Client: The target is a CheC domain protein from Alicyclobacillus: MEVVNQYIHSEELGVLIGLTHDLQGRLIIEGRAPVFQALGVAMYGMELADTMLESFVGEIGNMVAGNMSTRLAENGIHVEISPPTVIVGPTKLTGFVTAAKVPLHLENIGLIHVILILDESE

The starting binder is a nanobody: QVQLVESGGGMVQPGGSLRLSCAASGFPFRYYIMSWVRRAPGKGPEWVSTIMGSGKLINYADSVKGRFTISRDNAKNTLYLQMNSLKPEDTALYYCAAKGFGDPYYHWGQGTQVTVSS

The two are predicted to dock like this:
């Protein structure tokens, strides 16, 4: 786990999902297009491109956020997740103090990052 | 506990139709990849179709493309397979299978028998 500064540069593709209720913030999954393409072959059974690859990245966001939500609920933390927003191309994100960035090394596929941003309490 | 219960199988003449259902419980269904897999007598498992959580991304085996339609109802935690223009070669035990992100393997149901014969 890596704690990063006030902004994050997104890679080629990413997905942003809002978190509400017990935790308020954002979950971001990002990576290079070839990595998501390889993941699509492994999980979906075909090479995806263009808008289909973007839709697949949205699906990956839902799956990761849903898994996280389930594990948090097992510990009494109830989180609602928003519909995914797919990010295409490099993007700078601002308006946060700190974020936790976790690399995921997917065997025989490549590297993606999961970024968790929690909003500060007032 | 993950549970998958298939239904809707039966006996049908060639050219006929059947709709299979798979009732899911014990996991967050809307976030799981769902698949249909079939096993014909004396053969190994054959993948039929896969649908991702949102229902927007769907893939079919060539042998069923154009005849079968996979769908899901995330509000009812139910997976469907509409089978049209059935052939004797479609005779098999049809399984519902589910996999979440990071799961090492699919979870399987008990299967529902489809028999296509004159």
């Amino acid at each position: 786990m890596e704690v990063v500064n006030q902004y994050i540069h997104s890679e080629e593709l990413g997905v942003l999902i809002g978190l509400t209720h017990d935790l308020q913030g954002r979950l971001i999954i990002e990576g290079r297009a070839p990595v998501f393409q390889a993941l699509g072959v492994a999980m979906y059974g075909m090479e995806l491109a263009d808008t289909m690859l973007e839709s697949f990245v949205g699906e990956i966001g839902n799956m990761v956020a849903g898994n996280m939500s389930t594990r948090l609920a097992e510990n009494g933390i109830h989180v609602e997740i928003s519909p995914p927003t797919v990010i295409v191309g490099p993007t700078k994100l601002t308006g946060f103090v700190t974020a936790a960035k976790v690399p995921l090394h997917l065997e025989n596929i490549g590297l993606i990052h999961v970024i968790l941003i929690l909003d500060e309490s007032e | 506990q993950v549970q998958l219960v298939e239904s809707g199988g039966g006996m049908v003449q060639p050219g006929g139709s059947l709709r299979l259902s798979c009732a899911a419980s014990g996991f967050p269904f809307r976030y799981y990849i769902m698949s249909w897999v079939r096993r014909a007598p004396g053969k190994g498992p054959e993948w039929v179709s896969t649908i991702m959580g949102s229902g927007k991304l769907i893939n079919y085996a060539d042998s069923v493309k154009g005849r079968f339609t996979i769908s899901r109802d995330n509000a009812k935690n139910t997976l469907y397979l509409q089978m049209n223009s059935l052939k004797p070669e479609d005779t098999a035990l049809y399984y519902c299978a589910a996999k979440g992100f990071g799961d090492p393997y699919y979870h399987w149901g008990q299967g529902t028998q489809v028999t296509v014969s004159s």

Where do they meet?

Consultant: Structures and binding changes alike are computed from modelled interfaces, not measured. Numbering is sequential along each chain. The nanobody covers a largely helical, hydrophobic patch including target Met43, Tyr44, Phe56, Ile60, Met63 and Val64, and hydrogen-bonds to target Glu59.

Client: The first trial is Tyr31Asn+Ile58Phe. Binder Tyr31, in CDR1, rests on target Asn62, Gly66 and Ile81; the backbone of CDR2's Ile58 hydrogen-bonds to target Tyr44. Do these swaps make association less stable?

Consultant: Yes, predicted association is less stable. No reliable pose emerges, so neither swap can be singled out.

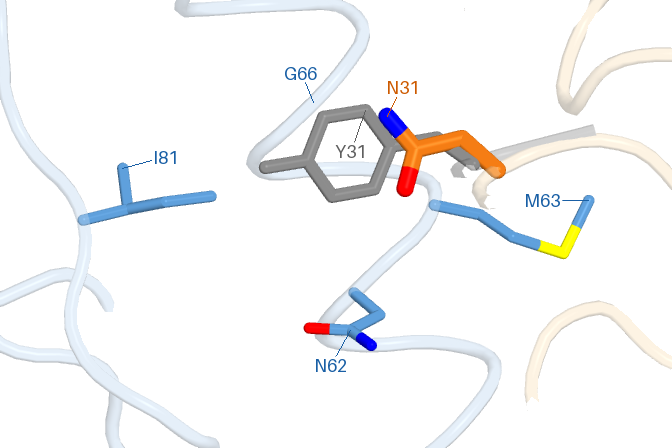
Tyr31Asn near target Asn62, Gly66 and Ile81, with the old side chain gray, the new orange and target residues blue. Throughout, dashed lines are the polar contacts of just the one model drawn; the text goes by what most predictions agree on, which may be fewer bonds.

Client: In CDR2, Gly53 grazes target Glu59, which binder Ser54 hydrogen-bonds through backbone and side chain. What happens with Gly53Arg+Ser54Ala?

Consultant: Predicted binding decreases sharply, with no dependable pose. Losing serine's hydroxyl may contribute, but arginine's effect can't be separated.

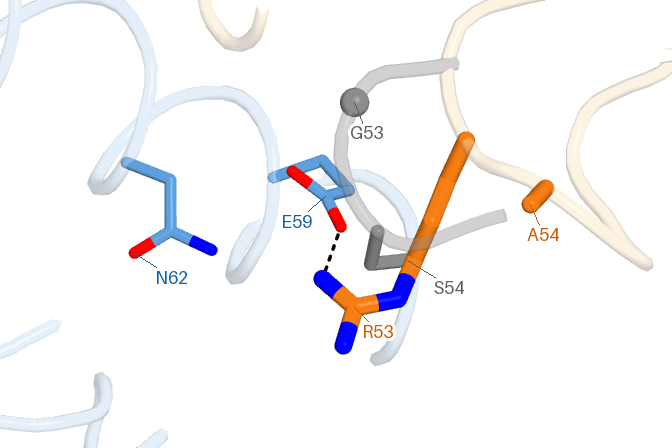
Gly53Arg+Ser54Ala near target Glu59 and Asn62.

Client: CDR2's Leu57 lies against target Tyr44, Ser55 and Phe56. Is complex formation favoured or disfavoured by Leu57Trp?

Consultant: Disfavoured, in the prediction. The pose is uncertain; perhaps tryptophan is too bulky here.

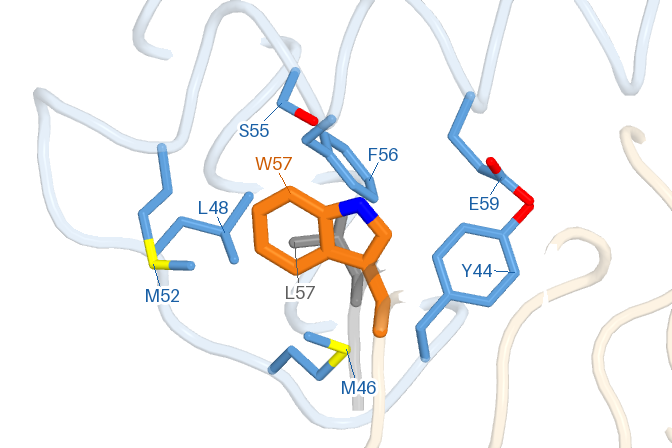
Leu57Trp near target Tyr44, Ser55 and Phe56.

Client: CDR1's Ile33 touches target Met43 and Met63. Does Ile33Ala gain or lose affinity?

Consultant: It gains predicted affinity and replaces the starting design as the running best. Alanine contacts target Tyr44 instead; a smaller side chain probably lets the surfaces settle together.

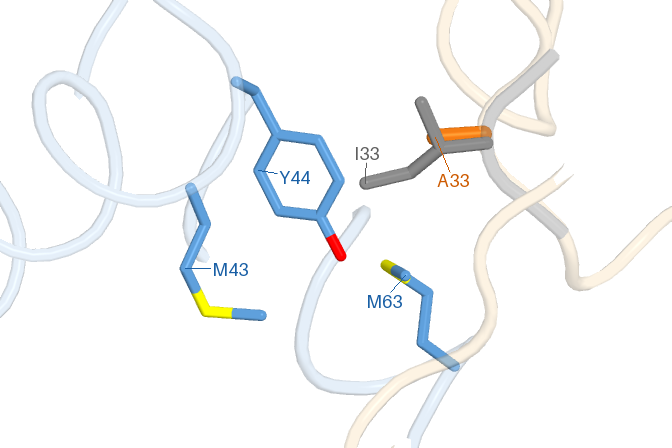
Ile33Ala near target Met43, Tyr44 and Met63.

Client: CDR3's Gly102 and Tyr105 have no consistent target contact. Is Gly102Leu+Tyr105Arg deleterious?

Consultant: No, it is predicted to be advantageous, and both swaps are kept. Leucine brushes target Asn67 and Leu104, while arginine finds no steady partner. Binder Thr50 gains packing against target Met46, and binder Phe101 against target Leu39 and Met43, so the pair may help indirectly.

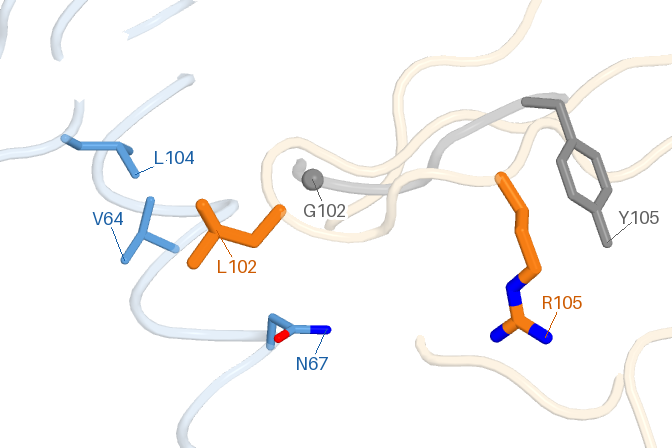
Gly102Leu+Tyr105Arg with target Val64, Asn67 and Leu104.

Client: Binder Ala33 now meets target Tyr44, CDR2's Lys56 grazes target Glu59, and binder Leu102 brushes target Asn67 and Leu104. Does Ala33Leu+Lys56Gly+Leu102Gly destabilize association?

Consultant: Yes, modelled association is far less stable. Binder Leu33 only skims target Met43 and Met63, Gly56 still grazes target Glu59, and Gly102 loses contact. Packing on target Met46 also recedes. Crowding at position 33 is plausible, but isn't isolated.

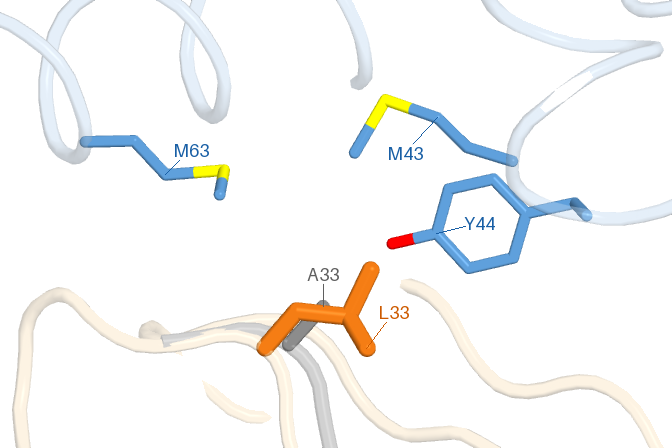
Ala33Leu near target Met43, Tyr44 and Met63.

Client: Binder Ser54 hydrogen-bonds to target Glu59. What happens if I introduce Ser54Thr?

Consultant: Computed binding decreases. Threonine keeps those bonds and adds packing on target Glu59 and Asn62, but binder Asn59 loses its hydrogen bond to target Gly45's backbone. The extra methyl may nudge the loop out of place.

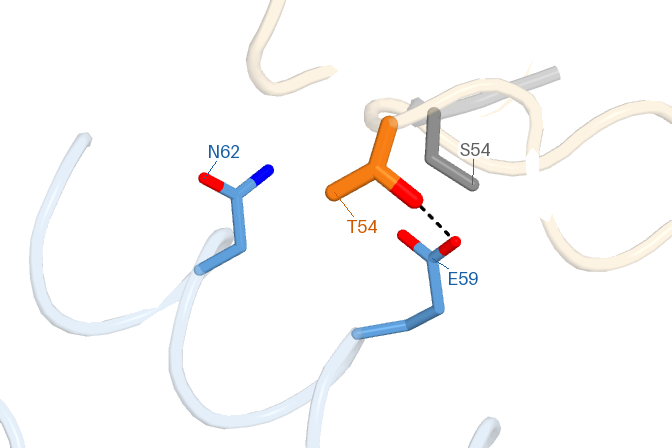
Ser54Thr near target Glu59 and Asn62.

Client: CDR3's Gly100 lightly touches target Tyr44 and Met63. Does Gly100Asp favour or disfavour complex formation?

Consultant: It is predicted to disfavour it. Aspartate just reaches target Asn67, while binder Thr50 and Met52 lose target Met46. A carboxylate probably pays to shed water beside this hydrophobic patch, with little in return.

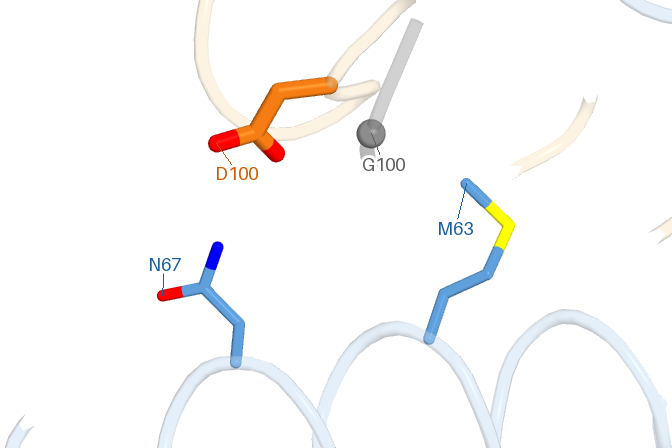
Gly100Asp near target Met63 and Asn67.

Client: Binder Tyr31 still rests on target Asn62, Gly66 and Ile81. Does Tyr31Ser gain or lose affinity against the running best?

Consultant: It loses a great deal of predicted affinity. The pose shifts, and serine scarcely reaches target Met63, Gly66 and Asn67. This position seems to need a larger, more hydrophobic side chain.

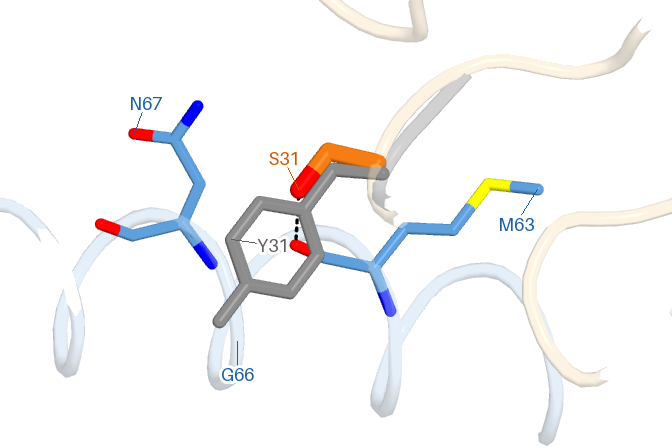
Tyr31Ser near target Met63, Gly66 and Asn67, with the old binder laid onto the new pose.

Client: Binder Met52, in CDR2, nestles among target Tyr44, Met46, Phe56 and Glu59. Is Met52Ala deleterious?

Consultant: Yes, strongly so in the model. Alanine retains target Tyr44 and Glu59 but misses Met46 and Phe56, probably leaving a hydrophobic hollow unfilled.

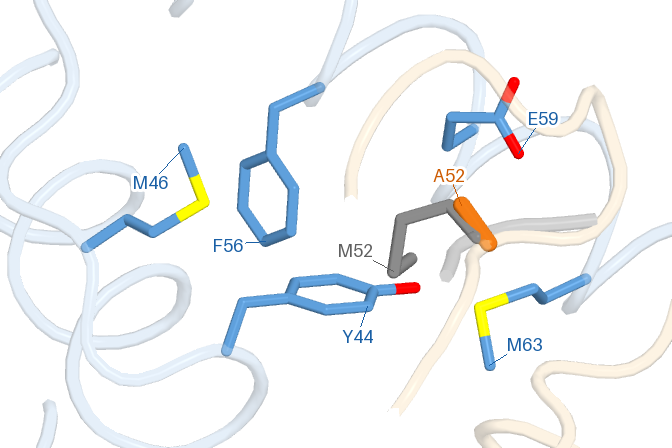
Met52Ala near target Tyr44, Met46, Phe56 and Glu59.

Client: Consider Met34Leu+Met52Phe+Lys56Ser. CDR1's Met34 has no steady target contact, binder Met52 occupies that hollow, and Lys56 grazes target Glu59. Is association less stable?

Consultant: Yes, it is expected to be. Binder Leu34 and Ser56 keep their predecessors' roles, and phenylalanine adds target Met63. However, binder Leu57 loses target Met46 and the target's own Met52. A rigid ring may displace its neighbours, though any of these swaps could be responsible.

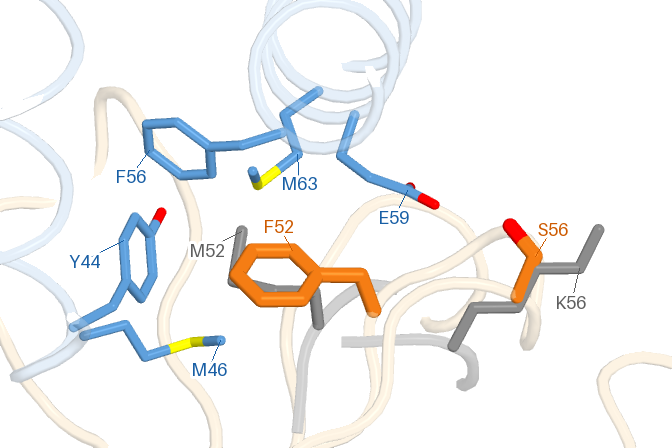
Met52Phe+Lys56Ser near target Tyr44, Phe56, Glu59 and Met63.

Client: CDR3's Phe101 sits among target Leu39, Met43, Ile60, Met63, Val64 and Ile112. Is complex formation favoured or disfavoured by Phe101Tyr?

Consultant: Heavily disfavoured in the prediction, with no trustworthy pose. This greasy pocket probably offers the added hydroxyl no hydrogen-bond partner.

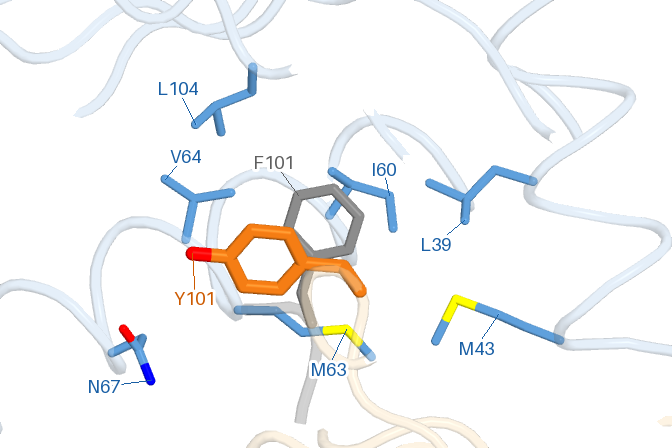
Phe101Tyr near target Leu39, Met43, Ile60, Met63 and Val64.

Client: Binder Tyr31 covers target Asn62, Gly66 and Ile81; binder Gly53 skims target Glu59, and binder Gly100 skims target Tyr44 and Met63. Does Tyr31Leu+Gly53Ile+Gly100His gain or lose affinity?

Consultant: It gains modelled affinity and becomes the running best. Leucine keeps target Gly66. Isoleucine lies against target Glu59 and Met63, its backbone hydrogen-bonding to that glutamate. Histidine presses on target Met63 and hydrogen-bonds to its backbone. Filling the space beside both glycines plausibly helps, but no single swap can take the credit.

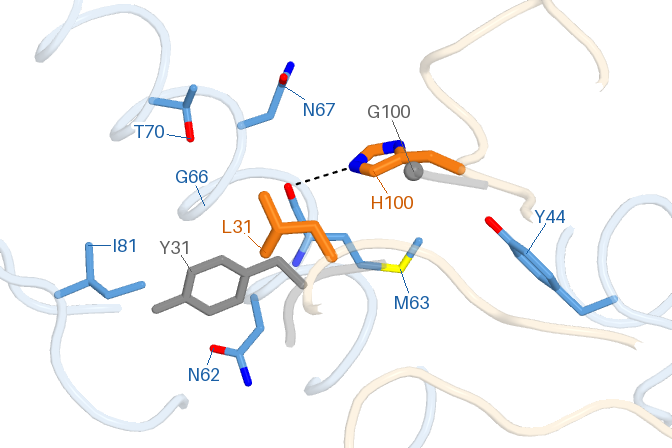
Tyr31Leu+Gly100His near target Asn62, Met63, Gly66 and Ile81.

Client: Binder Lys56 only grazes target Glu59. Does Lys56Ala make association less stable?

Consultant: Yes, far less stable by prediction. Alanine has no steady contact, binder Ala33 loses target Tyr44, and binder Thr50 and Met52 lose target Met46. Lysine's faint contact doesn't explain so large a drop; charge attraction or loop shape may matter.

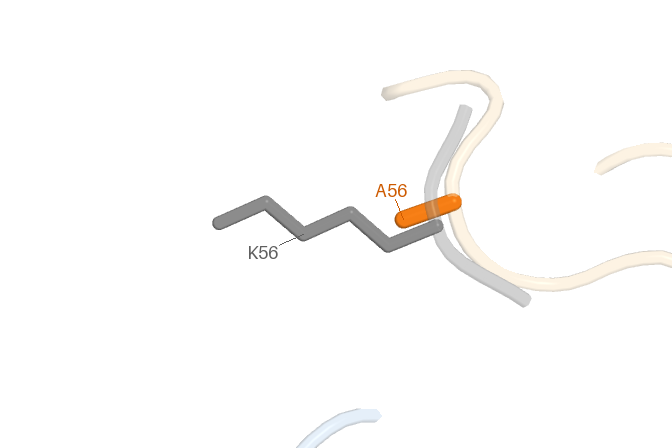
Lys56Ala, with no target residue close enough to draw.

Client: Binder Ile53 engages target Glu59 and Met63, and binder His100 also holds target Met63. What happens with Ile53Pro+His100Gly?

Consultant: Predicted binding falls steeply. Proline keeps target Met63 but, lacking a backbone NH, cannot donate a hydrogen bond to target Glu59. Glycine merely brushes target Met43. Either loss could contribute.

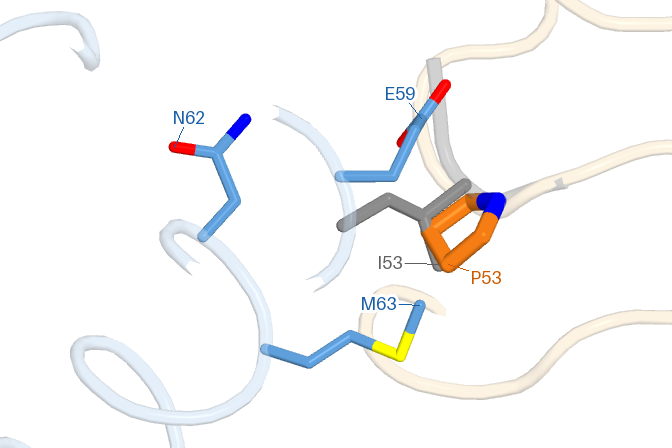
Ile53Pro near target Glu59, Asn62 and Met63.

Client: Binder Met52 contacts target Tyr44, Met46 and Phe56, while binder His100 holds target Met63. Is Met52Phe+His100Gly deleterious?

Consultant: Yes, the model finds it severely deleterious. Phenylalanine adds target Met43, Glu59 and Met63 but drops Met46, and glycine forfeits histidine's hydrogen bond and packing. Both swaps appear in other losing trials, suggesting methionine and histidine fit better, though neither swap is tested alone.

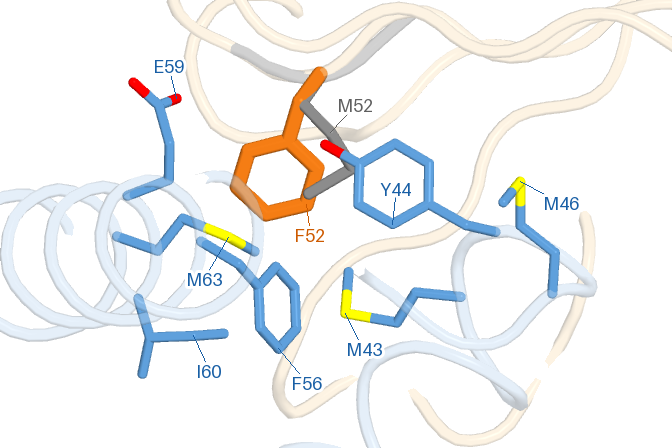
Met52Phe near target Met43, Tyr44, Met46, Phe56 and Met63.

Client: Which design is best overall?

Consultant: The one carrying Tyr31Leu+Ile33Ala+Gly53Ile+Gly100His+Gly102Leu+Tyr105Arg. It is predicted to bind far better than the start, with a confidently modelled interface: QVQLVESGGGMVQPGGSLRLSCAASGFPFRLYAMSWVRRAPGKGPEWVSTIMISGKLINYADSVKGRFTISRDNAKNTLYLQMNSLKPEDTALYYCAAKHFLDPRYHWGQGTQVTVSS

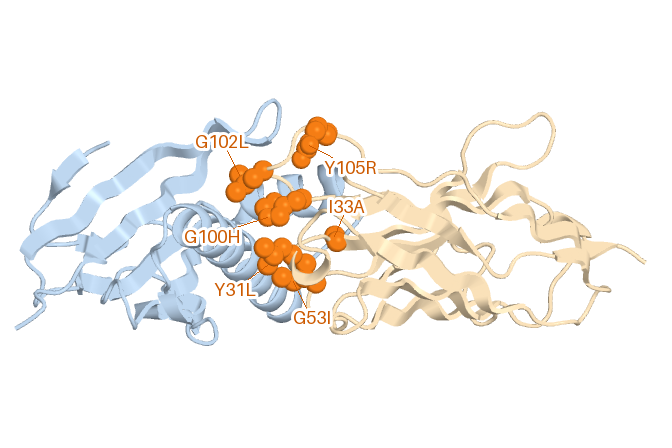
The final complex, with the target pale blue, the binder pale orange and side chains that differ from the start as orange spheres.

Client: What does this target want from a binder?

Consultant: The predictions favour hydrophobic anchors: binder Phe101 in the pocket around target Leu39, Ile60 and Val64, flexible binder Met52 against target Tyr44, Met46 and Phe56, and binder Leu57 alongside. They also favour a small side chain at binder position 33 and a sizeable hydrophobic one at 31. Binder Ile53 and Ser54 supply hydrogen bonds to target Glu59, binder His100 bonds to target Met63's backbone, and binder Lys56 is worth keeping despite its slight contact.

On the binder, they argue against a hydroxyl on the ring at 101, aspartate at 100, threonine at 54, tryptophan at 57 and very small residues at 31 or 52. Watch neighbouring contacts too: many losing designs give up packing on target Met46, even while gaining contacts elsewhere.